Biochemist: A tryptophan stands out in this site on the DUF722 domain-containing protein from Weissella muntiaci, and the design is a 67-residue helical minibinder.

Target: MARKDNKMADKIDKILQSYFSGDMAKDIEARKEFVNVRGRVDDVTLENDPQLLVMQHHFNICKMWTDDLPGIRLEVIGGIYKKELTWLEASFEYNVSRTTIAEWRNLLKRHIKPWLFISTNENNK

Starting binder: KEEIEKELKEYLKEYRELGAEAQKELKKYAKDSGGSPEEKNKIILKYFKLMNETYKKISAVKKELNS

Predicted complex (target, then binder):
Amino acid sequence: MARKDNKMADKIDKILQSYFSGDMAKDIEARKEFVNVRGRVDDVTLENDPQLLVMQHHFNICKMWTDDLPGIRLEVIGGIYKKELTWLEASFEYNVSRTTIAEWRNLLKRHIKPWLFISTNENNK
Amino acid sequence: KEEIEKELKEYLKEYRELGAEAQKELKKYAKDSGGSPEEKNKIILKYFKLMNETYKKISAVKKELNS
């Protein structure tokens, strides 16, 4: 039973990794530039690109649920997703059990999962 | 200031309602059609455009409250 939904959890973790590393923001700006270049030719706009709309939606959800996190939680979760901290290092540095860190991460993932449900269904493209 | 906080609450409500409707439509789409990309894109264009616009307003109002 412990391996049920590992594929879903991996996708949410990848989204959060992309968000905290800054890669998501970079990818959004690259997509905007691509759409803007094409829009000079055939009247395509940022608001008409489904890929950009989904990328922006993912970013907004991540930002919404992380902006109000207590500072310590944000530092620990962000550090782990940026691969700047291991779980053991975070536990030691912040004097918090690894079980508590797991609870913080799982709560964040539970909050964002319903909003990202459509993107993690693997029917995109 | 009180008016700005009321405005923020209204935008947050609108955002949540749009999200609920988008989820409802996408669940209906998944149940009924089995994967027409054109139908999925129509739902995305309709709801995510509105949600992203509303989020910009939320972000702007939050910045105003914190300034």

How do they meet?

Structural biologist: That tryptophan is the target's W115. The binder's first helix lies against it and I118, while its second follows the target helix from P50 to M64. All the structures and binding effects here are a model's predictions, with no experiment behind them.

Biochemist: Binder Y15 packs on the target's I61, M64 and W115, and binder N52 hydrogen-bonds to N60 and the L53 backbone. Is Y15V+N52S favourable or unfavourable?

Structural biologist: Strongly unfavourable, the prediction says, and no reliable pose emerges. Valine probably cannot fill the ring's space, though serine may contribute.

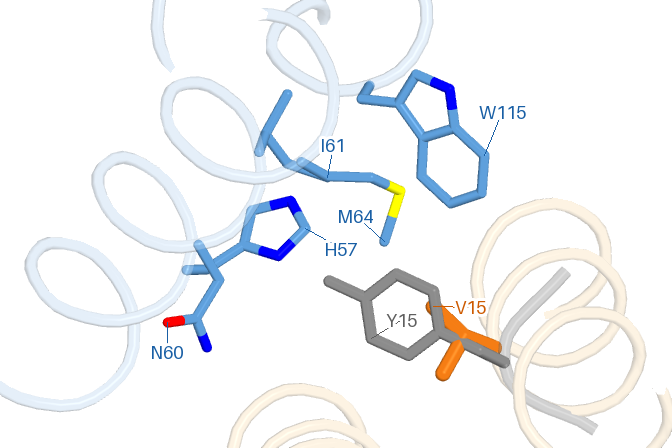
Y15V laid onto the starting pose by target I61, M64 and W115, with the old side chain gray, the new one orange and target residues blue. Each close-up shows one of several predicted models, with close polar atoms joined by dashes; the text counts only contacts that most of the models share.

Biochemist: Binder R16 touches target W115, and F48 sits against L53, V54, H57 and I118. What's the verdict on R16Q+F48L?

Structural biologist: Neutral, with predicted binding about unchanged. Both replacements keep the same partners, so position 48 seems not to need a ring. The starting binder remains the working design.

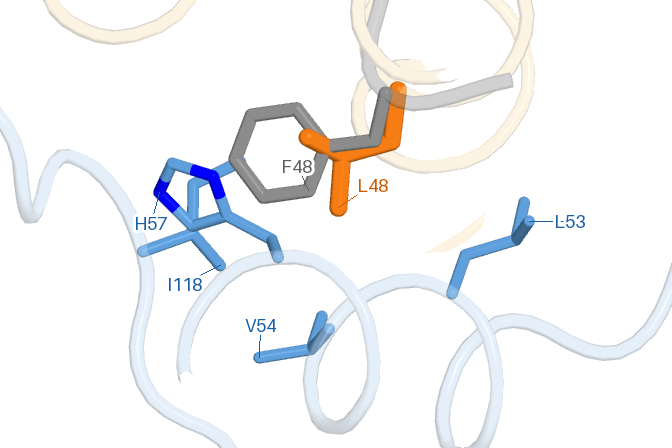
F48L with target L53, V54, H57 and I118.

Biochemist: Binder Y55 rests on target N60 and M64. What affinity change is expected for F48L+Y55P?

Structural biologist: A predicted decrease. Leucine loses I118 and proline loses M64. Since F48L was tolerated before, I suspect the proline, which also tends to disrupt helices.

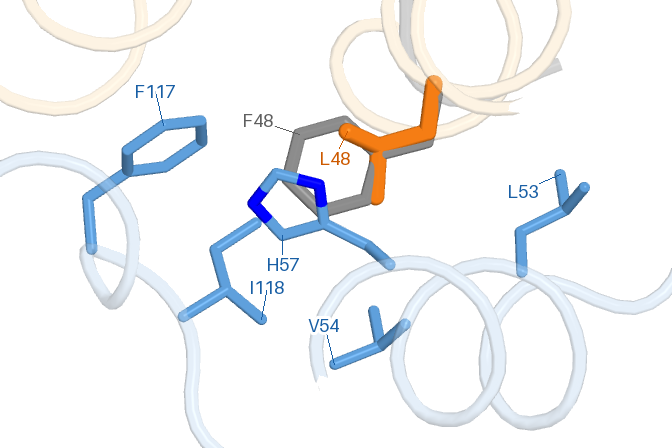
F48L with target L53, V54, H57, F117 and I118.

Biochemist: Binder L45 touches target N48 and P50. Does L45V+F48L weaken or strengthen the grip?

Structural biologist: It strengthens the modelled grip, and becomes the working design. Valine adds target L53, while leucine keeps the phenylalanine's partners. The smaller pair may fit more snugly against the target helix.

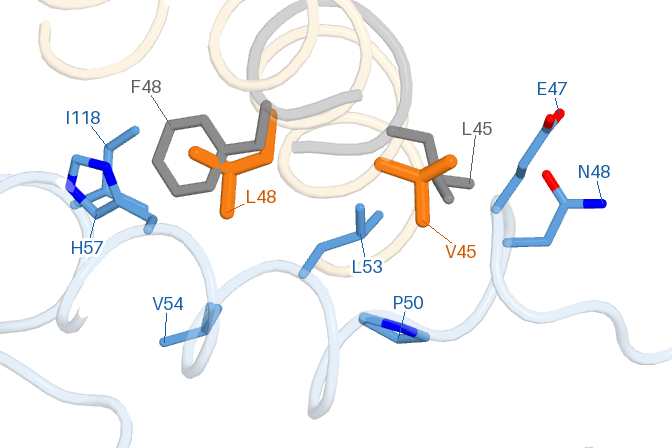
L45V+F48L with target N48, P50, L53, V54 and H57.

Biochemist: Binder Q23 packs on target F117 and hydrogen-bonds to its backbone, and L26 touches I118. Does Q23M+L26M improve recognition?

Structural biologist: Yes, predicted recognition improves, so we carry both forward. The hydrogen bond goes, but both methionines pack on F117, as does binder I44. Flexible, nonpolar side chains plausibly suit this hydrophobic loop.

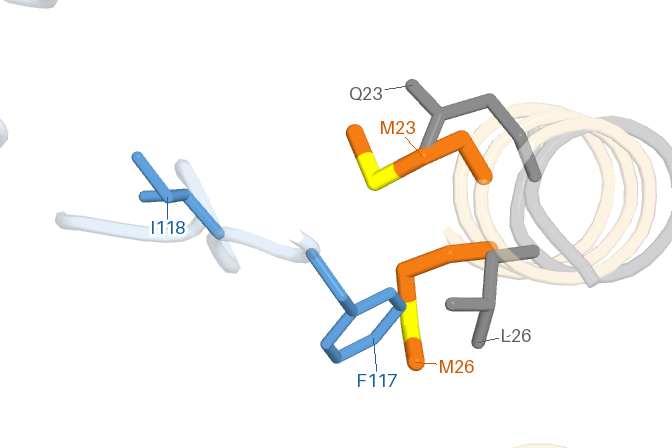
Q23M+L26M with target F117 and I118.

Biochemist: Binder V45 covers target N48, P50 and L53, and Y55 lies on N60 and M64. Can V45Y+Y55L be regarded as beneficial?

Structural biologist: No, it is computed to be highly detrimental, leaving no trustworthy pose. Crowding at 45, losing the ring at 55, or both could be responsible.

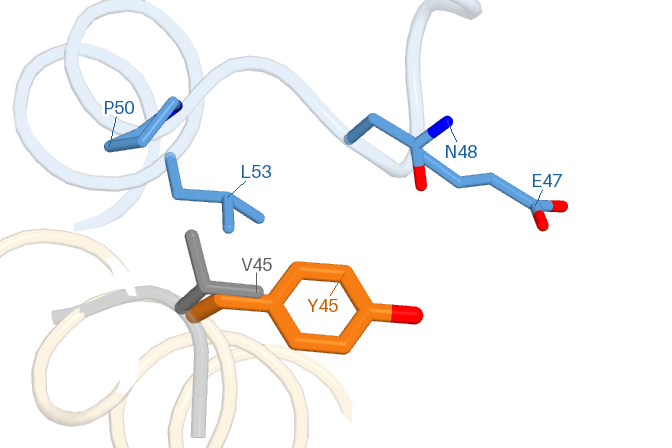
V45Y with target E47, N48, P50 and L53.

Biochemist: Binder Y15 now hydrogen-bonds to target H57 and packs on I61 and W115, while L48 meets L53, V54, H57 and F117. Is Y15K+L48Y favourable?

Structural biologist: Very unfavourable in the prediction, again without a dependable pose. Lysine would bring a charge to a largely hydrophobic patch, and tyrosine may be too bulky at 48.

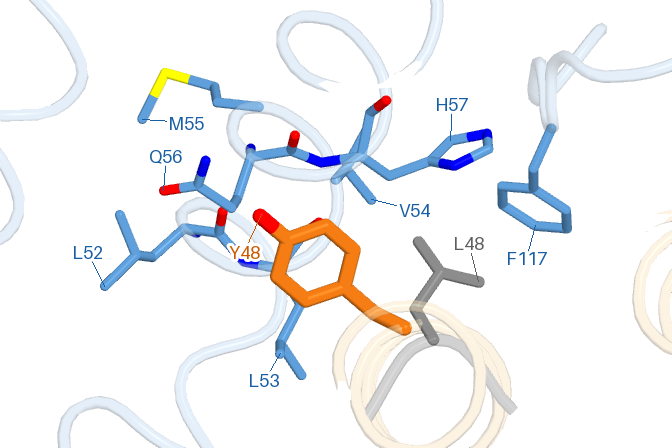
L48Y laid onto the working design's pose, by target L53, V54, H57 and F117.

Biochemist: Back to the binder's V45, by target P50, and Y55, by N60 and M64. Your verdict on V45P+Y55F?

Structural biologist: Unfavourable, with weaker predicted binding and a shifted pose. Proline only grazes target L53, and phenylalanine trades M64 for K63. Proline could distort the helix, but the missing hydroxyl may matter too.

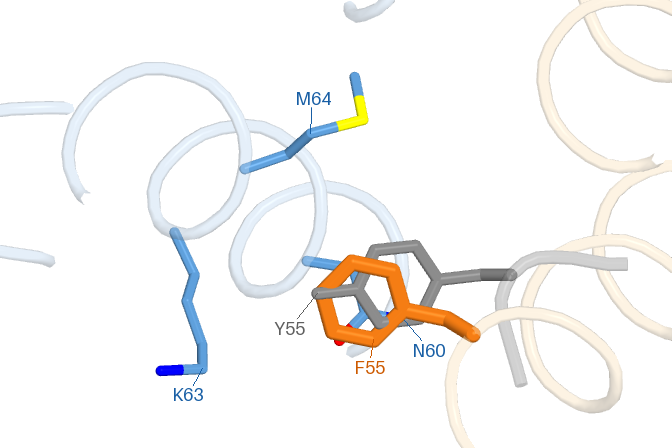
Y55F with target N60, K63 and M64.

Biochemist: Binder N52 bonds to the target's L53 backbone and touches Q56, and K62 forms a salt bridge with D68. What should N52Q+K62R do to affinity?

Structural biologist: A decrease is expected. Arginine pairs with both D67 and D68, but glutamine loses the hydrogen bond and hardly meets the target. It may be too long for that spot.

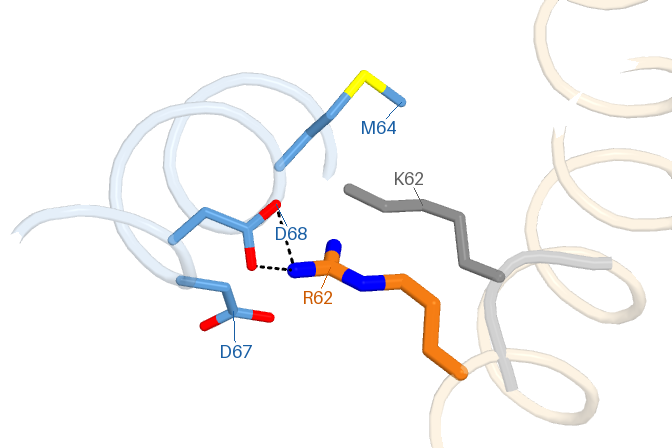
K62R with target M64, D67 and D68.

Biochemist: Binder Y15 and L48 both touch target H57, the tyrosine through a hydrogen bond. Does Y15F+L48T loosen or tighten the grip?

Structural biologist: It loosens the predicted grip. Phenylalanine packs on I61 and M64 but leaves H57 and W115, and threonine gives up L53 and V54. A small polar residue probably covers that nonpolar pair poorly.

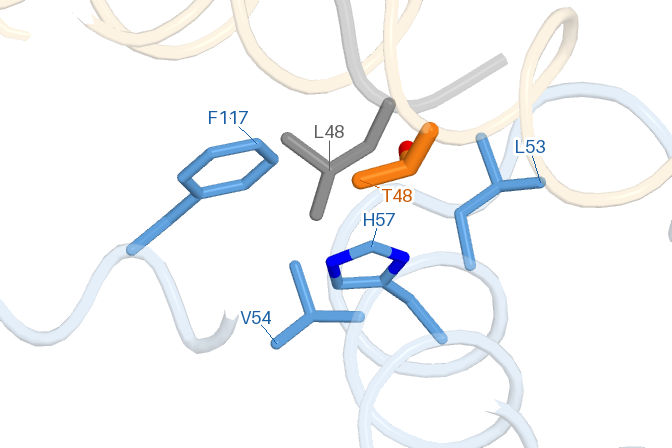
L48T with target L53, V54, H57 and F117.

Biochemist: Binder N41 touches target P50. Is recognition better with N41D+L48I?

Structural biologist: No, modelled recognition is essentially unaffected, and the working design stands. Aspartate still touches P50, and isoleucine exchanges V54 for I118. Leucine's size and hydrophobicity seem to matter more than its branching.

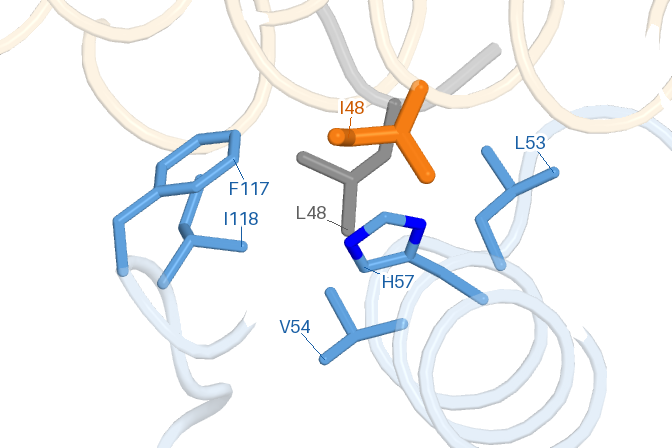
L48I with target L53, V54, H57, F117 and I118.

Biochemist: At those same positions, is N41L+L48Y beneficial?

Structural biologist: No, it is predicted to be detrimental. Leucine keeps target P50, and tyrosine meets L53, V54, H57 and I118, so the contacts offer little explanation. A pose survives, though, which hints that Y15K drove the earlier collapse with L48Y.

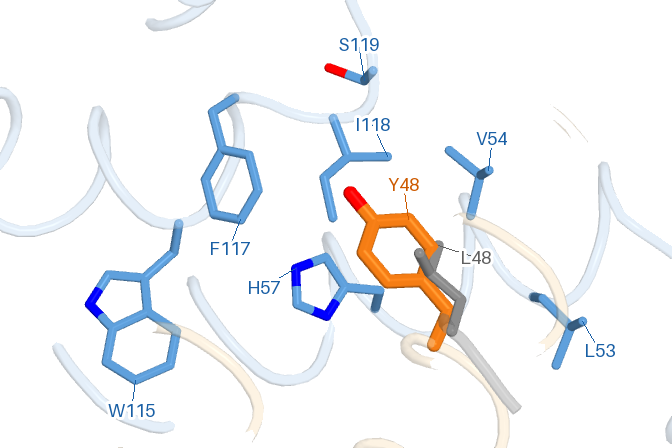
L48Y with target L53, V54, H57, F117 and I118.

Biochemist: Binder V45 and L48 share target L53. Is V45Y+L48V favourable or unfavourable?

Structural biologist: Unfavourable, as computed. Tyrosine retains only P50, and valine loses V54 and F117. One looks too large to settle in, the other too short to reach.

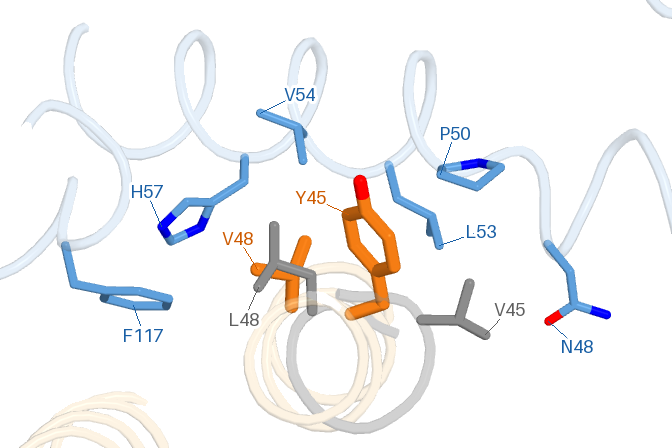
V45Y+L48V with target N48, P50, L53, V54, H57 and F117.

Biochemist: Binder M23 lies on target F117, and V45 on N48, P50 and L53. What's the verdict on M23I+V45E?

Structural biologist: Much weaker predicted binding, and the pose moves. Isoleucine leaves F117 for P114 and I118. Glutamate puts a charge against P50 and L53, near the target's acidic E47, which is probably costly.

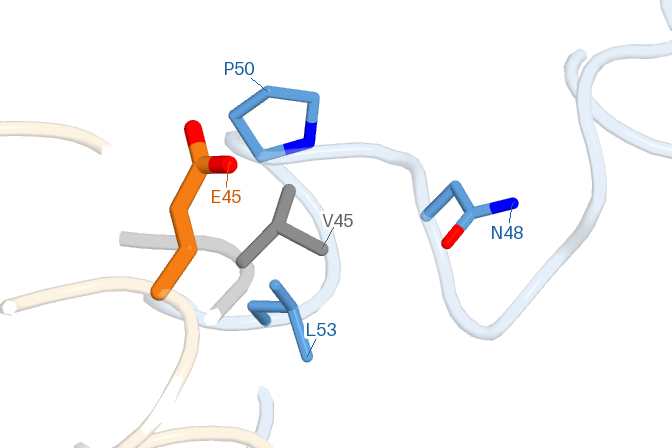
V45E with target N48, P50 and L53.

Biochemist: Binder R16 packs on target P114 and W115, and N52 has its bond to the L53 backbone. What affinity change is expected from R16A+N52A?

Structural biologist: None to speak of is predicted, so we keep the working design. A16 just brushes W115, and A52 makes no lasting contact. Both original side chains look dispensable, which points to Y15V as the main problem in the first mutant.

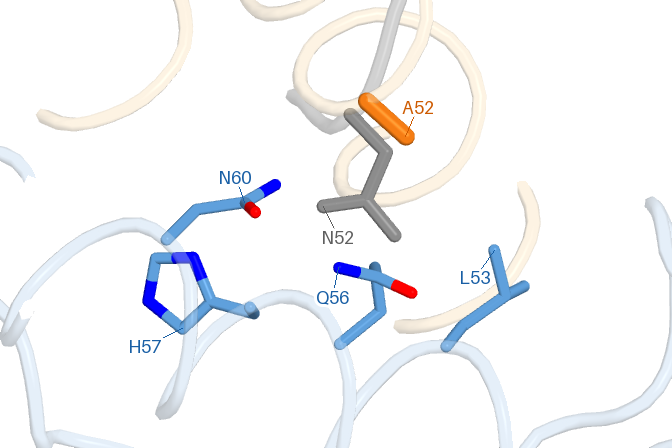
N52A with target L53, Q56, H57 and N60.

Biochemist: Binder G19 has no persistent target contact, and G35, in the loop, grazes N121. Does G19Y+G35R weaken or strengthen the grip?

Structural biologist: It strengthens the computed grip, giving a new working design. Tyrosine packs on target H57, P114, W115 and I118, and hydrogen-bonds to the backbone of P114 and W115. It apparently fills space that glycine left empty. Arginine holds no contact, so tyrosine is the likelier cause, though neither is tried alone.

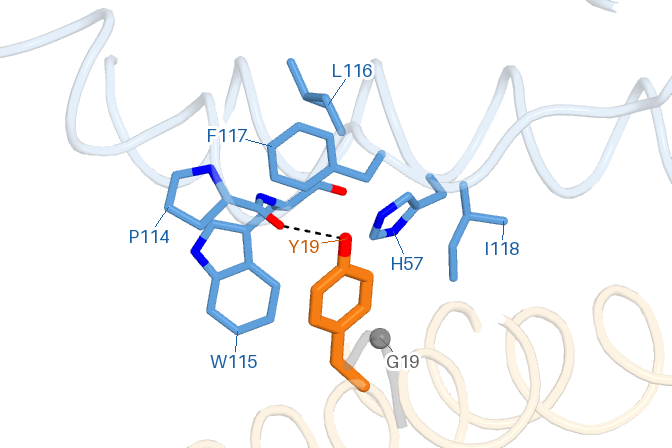
G19Y with target H57, P114, W115 and I118.

Biochemist: Binder Y55 still sits on target N60 and M64, and K62 pairs with D68. Does Y55T+K62I improve recognition?

Structural biologist: No, predicted recognition worsens sharply, with no credible pose. Removing both the ring and the charge probably leaves that end of the helix unanchored.

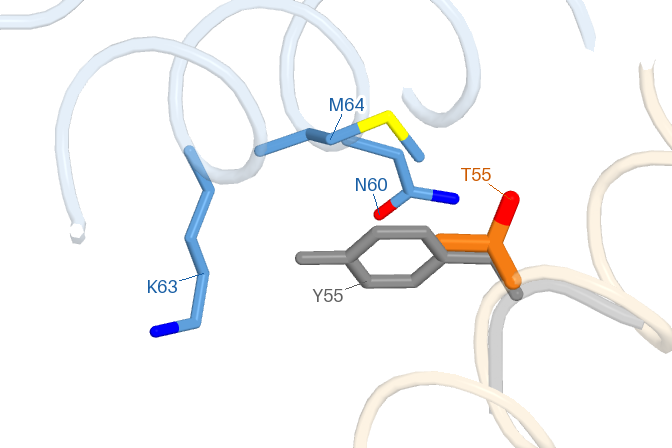
Y55T laid onto the working design's pose, by target N60, K63 and M64.

Biochemist: Binder L48 now meets target L53, V54, H57 and I118, and N52 bonds to N60 and the L53 backbone. Is L48F+N52G beneficial?

Structural biologist: No, the model finds it detrimental. Phenylalanine loses I118, and glycine loses touch with the target. Alanine was tolerated at 52, so I suspect glycine's weak helix preference or the ring's bulk more than the lost bonds.

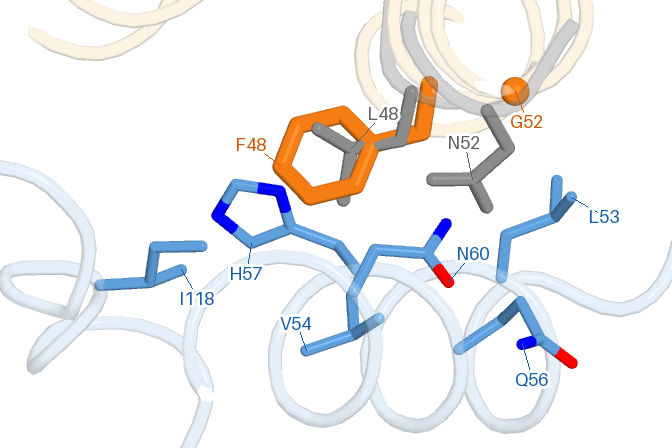
L48F+N52G with target L53, V54, Q56, H57, N60 and I118.

Biochemist: Which design is best overall?

Structural biologist: The one carrying G19Y+Q23M+L26M+G35R+L45V+F48L. It is predicted to bind far better than the starting binder, and its interface is modelled with confidence.

Final binder: KEEIEKELKEYLKEYRELYAEAMKEMKKYAKDSGRSPEEKNKIIVKYLKLMNETYKKISAVKKELNS

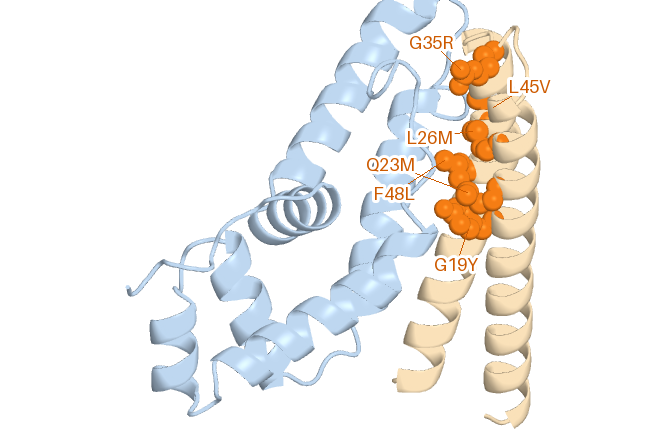
The final complex, with the target pale blue, the binder pale orange and side chains that differ from the start as orange spheres.

Biochemist: So what does this target want from a binder?

Structural biologist: The predictions favour tyrosines at binder positions 15 and 19 around target W115, with 19 also bonding to the backbone. They favour methionines at 23 and 26 against the target's F117 and I118 loop. On the second helix, they favour a compact valine at 45 over target P50 and L53, leucine or isoleucine at 48 by L53 and H57, and tyrosine at 55 on N60 and M64. Binder K62 facing target D68 seems worth keeping, while 16 and 52 tolerate alanine.

Since substitutions come in pairs, individual effects are inferred. Still, the predictions argue against replacing the tyrosines at 15 or 55, bulk or charge at 45, tyrosine or undersized residues at 48, and proline or glycine within the second helix.